# Shaping a minibinder for an Alistipes protein

The BT-3987-like N-terminal domain-containing protein from Alistipes posed a mixed chemical problem. A binder had to cover a greasy helix while also fitting strands and loops, where hydrophobic patches lay among polar groups that are costly to bury without partners.

Target sequence: MNMGKKFVLFLTFVCMAGFVACDGDGDADYGFGKIYMPQAMQSGGLNNSYTVPSGDGEYTYNFRVTDSHVKAILGVTRSGKLSDAKGFSVSIYTSDAETAAAVSQFGGEAMPSDFYEPLPQSVTVPSGQAGEVFYLEIPRSTLSDPAHAGKKYVLAVGISNPSAYELAETGTVTAVIVDVDALNDIVKTL

Starting binder, 66 residues in three helices: SKEEYRAMKKEMIRMSKEILKDKNLSPHARLMTLFFLNMLQNSKLDYMSPDAQMVMGQLAQVLAQE

Backbone model:
Amino acid sequence: MNMGKKFVLFLTFVCMAGFVACDGDGDADYGFGKIYMPQAMQSGGLNNSYTVPSGDGEYTYNFRVTDSHVKAILGVTRSGKLSDAKGFSVSIYTSDAETAAAVSQFGGEAMPSDFYEPLPQSVTVPSGQAGEVFYLEIPRSTLSDPAHAGKKYVLAVGISNPSAYELAETGTVTAVIVDVDALNDIVKTL
Amino acid sequence: SKEEYRAMKKEMIRMSKEILKDKNLSPHARLMTLFFLNMLQNSKLDYMSPDAQMVMGQLAQVLAQE
Repeated sequence: MNMGKKFVLFLTFVCMAGFVACDGDGDADYGFGKIYMPQAMQSGGLNNSYTVPSGDGEYTYNFRVTDSHVKAILGVTRSGKLSDAKGFSVSIYTSDAETAAAVSQFGGEAMPSDFYEPLPQSVTVPSGQAGEVFYLEIPRSTLSDPAHAGKKYVLAVGISNPSAYELAETGTVTAVIVDVDALNDIVKTL
Repeated sequence: SKEEYRAMKKEMIRMSKEILKDKNLSPHARLMTLFFLNMLQNSKLDYMSPDAQMVMGQLAQVLAQE
């Protein structure tokens, strides 16, 4: 039995032991779910900050490195039961106003629009899947450019216009915070 | 009890890190595992928050399909 299946059995045991409710919405198994961004919720709902880099080693980093880019991992997920899950799409957007609010709350400065590749316009989640990933892609040449040394860049990335289901009331905007020096330090070792 | 939860939290963290070592894990399953791991590691609670419970239930379903 692989580690994933062992973990599922362990989580099922945790539910049966009465520490948590594992069906999500209790009696809300009727096919409706809420669309949200998992990385926006990782502070337990206290705030939507998402710092890059994050993680303590190769397998836990919240980004990937290619020959040409560093790719911060973002995602979209629908809550609720996965069985009979409909496919859906969401639009991806940025907002100067939400970025400015995130800068006011978390510090740093607005991420320059030429620091990263254009975000995808939308994300499509196929039927039978809970969600999908998309990336904030930063060219390695841009990331290593001395002009950005010492910078902490903030970009608010949101989702909108779901084709099915509805957006959650929170967790639909991620405040992406790139610590340029910290990220460069890790990328150099890879 | 608090002690029982703390032991289960440590085991959930350990297993999450082990799952992340699987190179065949789909990108979204990886994100959800990272998300759950980060929620556990950022929490100072002696119980699992409602948000963490929801994510755990979703993660279980996602991993069962891998």

All structures were predicted, and the changes in binding were computed from them rather than measured. Each mutant was compared with the parent sequence, meaning the best design up to that point.

## 1. K17N

K17N was expected to leave affinity about the same. On binder helix 1, lysine had formed a salt bridge with target D56, whereas neutral asparagine only grazed target T60. The charge pair appeared dispensable, and the parent sequence stood.

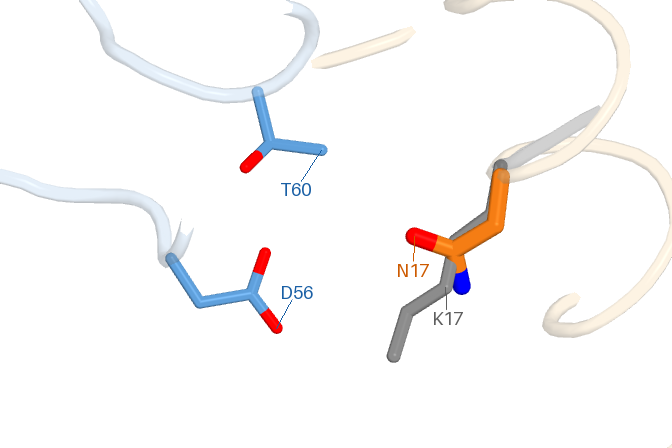
K17N near target D56 and T60, with the old side chain gray, the new one orange and target residues blue. The close-ups each come from a single predicted structure, whose polar contacts are dashed; the text follows the consensus of the predictions, so the two can differ.

## 2. F36E

Predicted affinity hardly moved with F36E, which was not kept. The helix 2 phenylalanine had rested against target F7, while glutamate found no stable partner. New contacts elsewhere, including a hydrogen bond from binder H28 to the target V76 backbone, may have compensated.

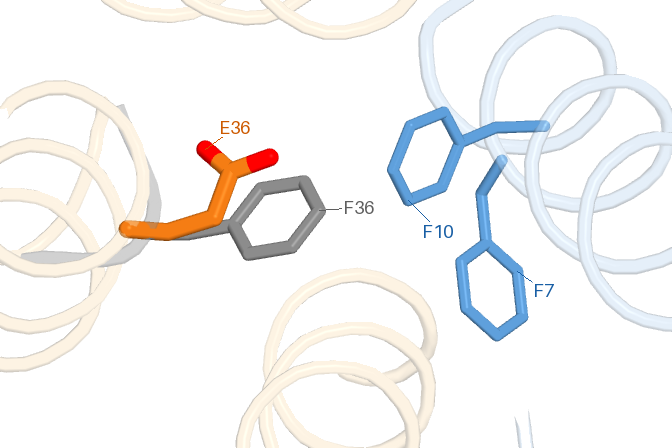
F36E beside target F7 and F10.

## 3. M15S+G57P

M15S+G57P made no appreciable difference to expected affinity and was set aside. On helix 1, methionine had spanned target M3, K6, F7 and F10, but little serine merely brushed target L9. On helix 3, glycine had skimmed target C22, and proline made no lasting contact. The contacts did not clearly explain this tolerance.

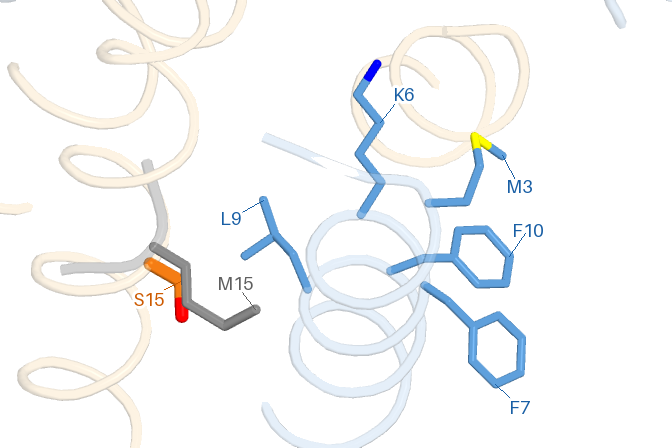
M15S among target M3, K6, F7, L9 and F10.

## 4. N42Y

The loop replacement N42Y was predicted to be neutral, leaving the parent sequence in place. Asparagine had scarcely reached target Q42, and tyrosine engaged nothing consistently, so the ring seemingly had no surface to cover.

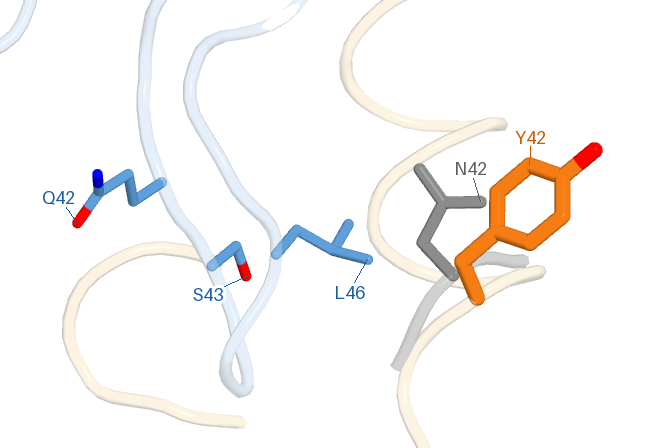
N42Y near target Q42, S43 and L46.

## 5. N42L+Q53I

N42L+Q53I was expected to reduce affinity sharply and was dropped. Binder Q53, on helix 3, had lain against target V20 and hydrogen-bonded to the target A21 backbone, which an isoleucine side chain cannot do. However, the mutant could not be placed reliably on the target, so its contacts offered no explanation.

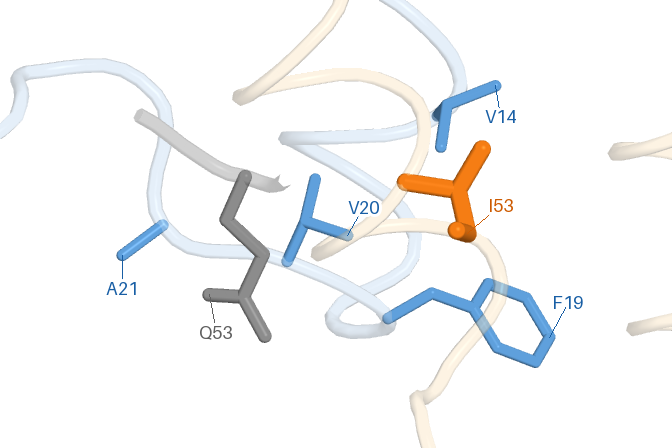
Q53I, overlaid on the parent's pose, near target V14, F19, V20 and A21.

## 6. E4R+F35T

E4R+F35T was expected to enhance affinity greatly, and this mutant became the parent sequence. On helix 1, arginine settled against target F19, which glutamate had hardly reached. On helix 2, threonine kept phenylalanine's contacts with target P38 and Q42 but gave up M41. Binder H28 also gained a hydrogen bond to the target V76 backbone. A smaller side chain may have let helix 2 seat better, though neither replacement was tested alone.

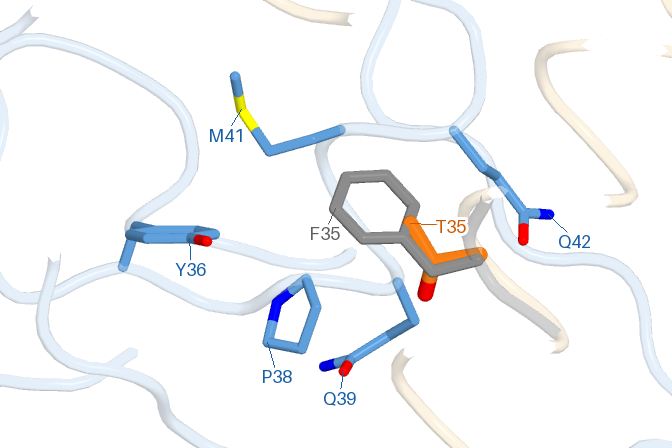
F35T among target Y36, P38, Q39, M41 and Q42.

## 7. T35L

Reduced affinity was predicted for T35L, so threonine stayed. Leucine still met target P38 but traded Q42 for Q39, while binder L31 and M32 lost target G75 and T77, respectively. The extra bulk plausibly lifted helix 2 off the strand, consistent with the weaker showing of the phenylalanine-bearing start.

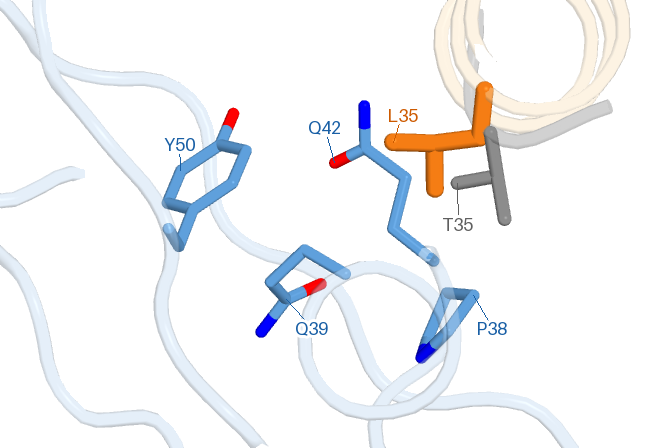
T35L beside target P38, Q39, Q42 and Y50.

## 8. R4D+L20F

With R4D+L20F, expected affinity fell steeply, and both helix 1 replacements were discarded. Aspartate lost arginine's contact with target F19. Phenylalanine reached target T60 as well as Y59, but binder K21 left that tyrosine, binder M12 left target F7, and the binder K17 salt bridge broke. Either replacement could have shifted the helix.

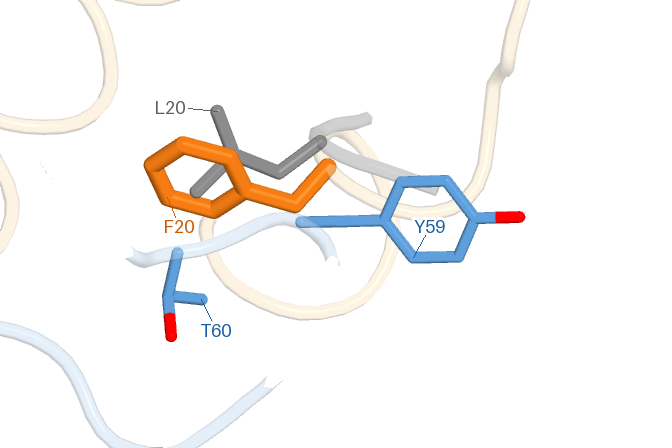
L20F beside target Y59 and T60.

## 9. Q58D

Q58D was expected to enhance affinity and joined the parent sequence. On helix 3, aspartate preserved glutamine's contact with target S79 and its hydrogen bond to the G80 backbone, and added one to target Y36. The short carboxylate probably suited that tyrosine's hydroxyl. Binder F36 and L59 also gained contact with target L11.

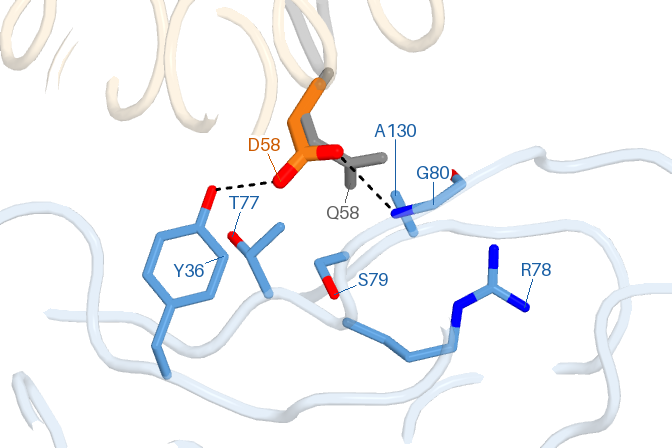
Q58D among target Y36, T77, S79 and G80.

## 10. M15Q

M15Q left modelled affinity essentially level and was not adopted. Methionine had covered target M3, F7 and F10, while glutamine lay against L9 and F10 and hydrogen-bonded to the latter's backbone. Together with the serine mutant, this suggested a permissive position.

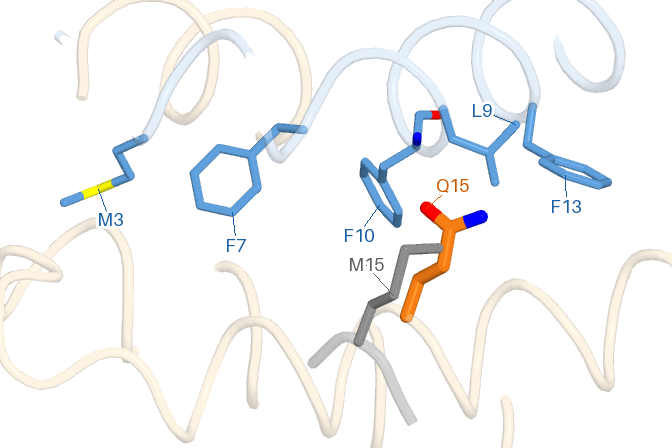
M15Q among target M3, F7, L9, F10 and F13.

## 11. P50E+Q61E

No real affinity change was predicted for P50E+Q61E, both on helix 3, and neither was retained. Binder E50 only skimmed target Y30, where proline had lacked a partner. Binder E61 kept glutamine's contacts with target K81 and L82 but lost the G80 backbone hydrogen bond, apparently at little net cost.

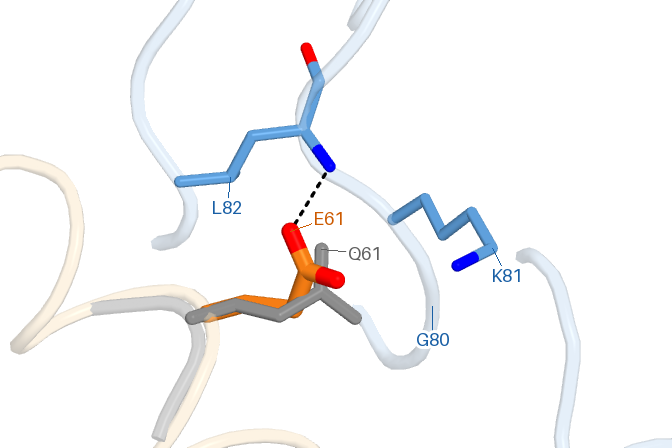
Q61E beside target G80, K81 and L82.

## 12. N38T

Affinity was expected to hold steady with N38T, so the parent sequence remained. On helix 2, threonine still touched target Q42 but lacked asparagine's hydrogen bond, and binder Q61 lost its bonds to the target backbone. Such bonds may gain little over bonds to water.

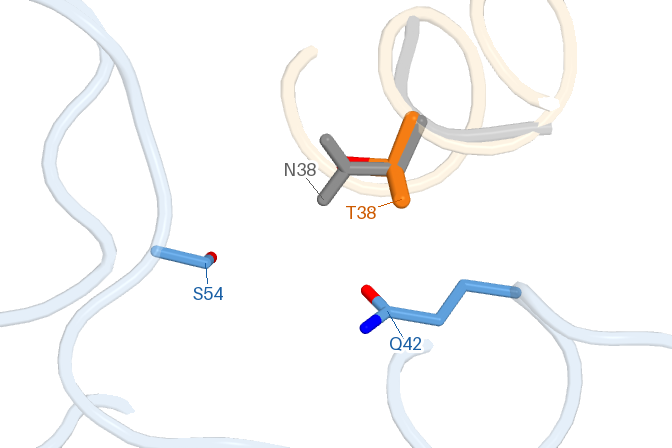
N38T near target Q42 and S54.

## 13. R30E+M32L

The helix 2 pair R30E+M32L roughly matched the parent sequence in predicted affinity and was not carried forward. Glutamate turned a like-charge encounter with target R64 into a salt bridge, while leucine kept methionine's contact with target P38 but lost T77. The effects may have cancelled, or both may have been small.

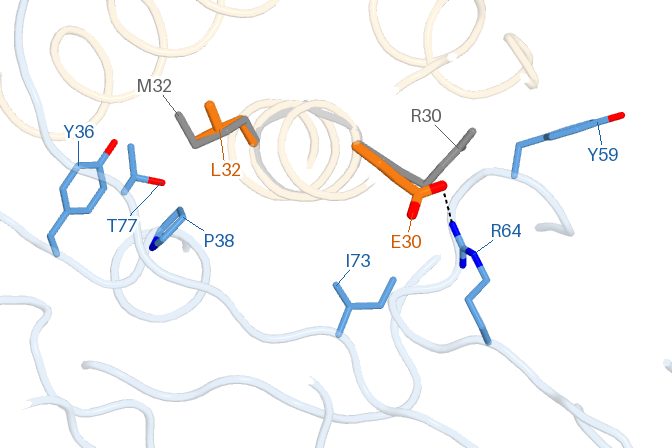
R30E+M32L with target residues including P38, R64 and T77.

## 14. R14K+Q53I

R14K+Q53I had little effect on computed affinity and was passed over. Neither arginine nor lysine engaged the target from helix 1, and binder position 53 swapped a glancing contact with target C15 for one with A21. Isoleucine was thus tolerated here, so mutant 5 may have suffered from N42L, the pairing or its different parent.

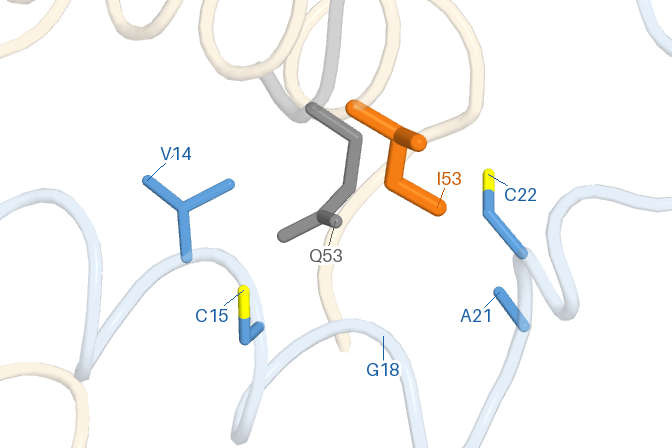
Q53I near target V14, C15, G18, A21 and C22.

## 15. M8I+Q61Y

M8I+Q61Y was expected neither to enhance nor to reduce affinity appreciably, and was not kept. On helix 1, isoleucine added target F19 to methionine's F10 and V14. Tyrosine lay along target G80, K81 and L82 without glutamine's hydrogen bonds, perhaps an even trade of polar contact for covered surface.

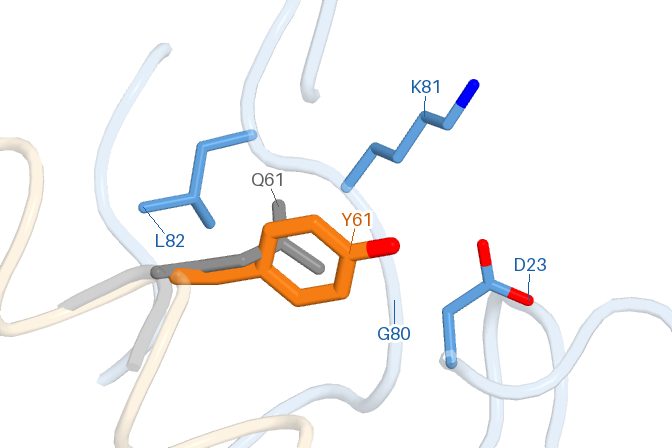
Q61Y near target D23, G80, K81 and L82.

## What this target wants from a binder

The best design was mutant 9, carrying E4R+F35T+Q58D, with predicted affinity far above that of the start.

Final sequence: SKERYRAMKKEMIRMSKEILKDKNLSPHARLMTLTFLNMLQNSKLDYMSPDAQMVMGDLAQVLAQE

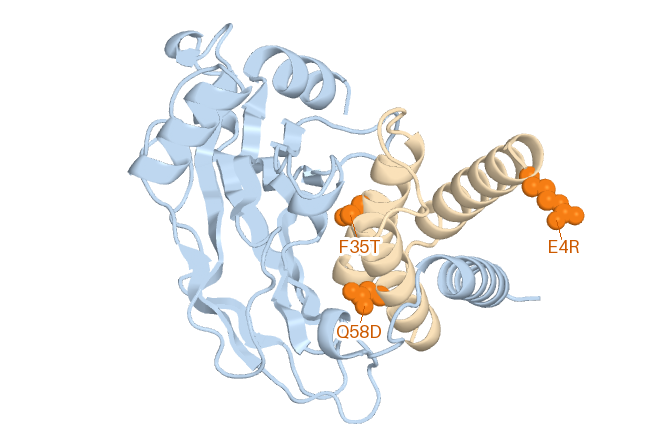
The final complex, with the target pale blue, the binder pale orange and side chains that differ from the start as orange spheres.

In this confidently modelled interface, binder M8, M12, I19, M56, L59 and L63 covered the target's greasy helix, while binder H28 and L31 met its strands. Most of these positions were never varied, so their importance was inferred from contacts alone.

The predictions favored small, polar threonine at binder position 35, against target P38 and Q42, and aspartate at binder position 58, bonded to target Y36 and G80. They also favored arginine at binder position 4, beside target F19, although its own share was never isolated. They disfavored bulk at position 35 and the pairs R4D+L20F and N42L+Q53I. Binder positions 15 and 61 accepted varied side chains, and mutants that removed the salt bridge at binder position 17 or added one at position 30 could do so with little change in expected affinity.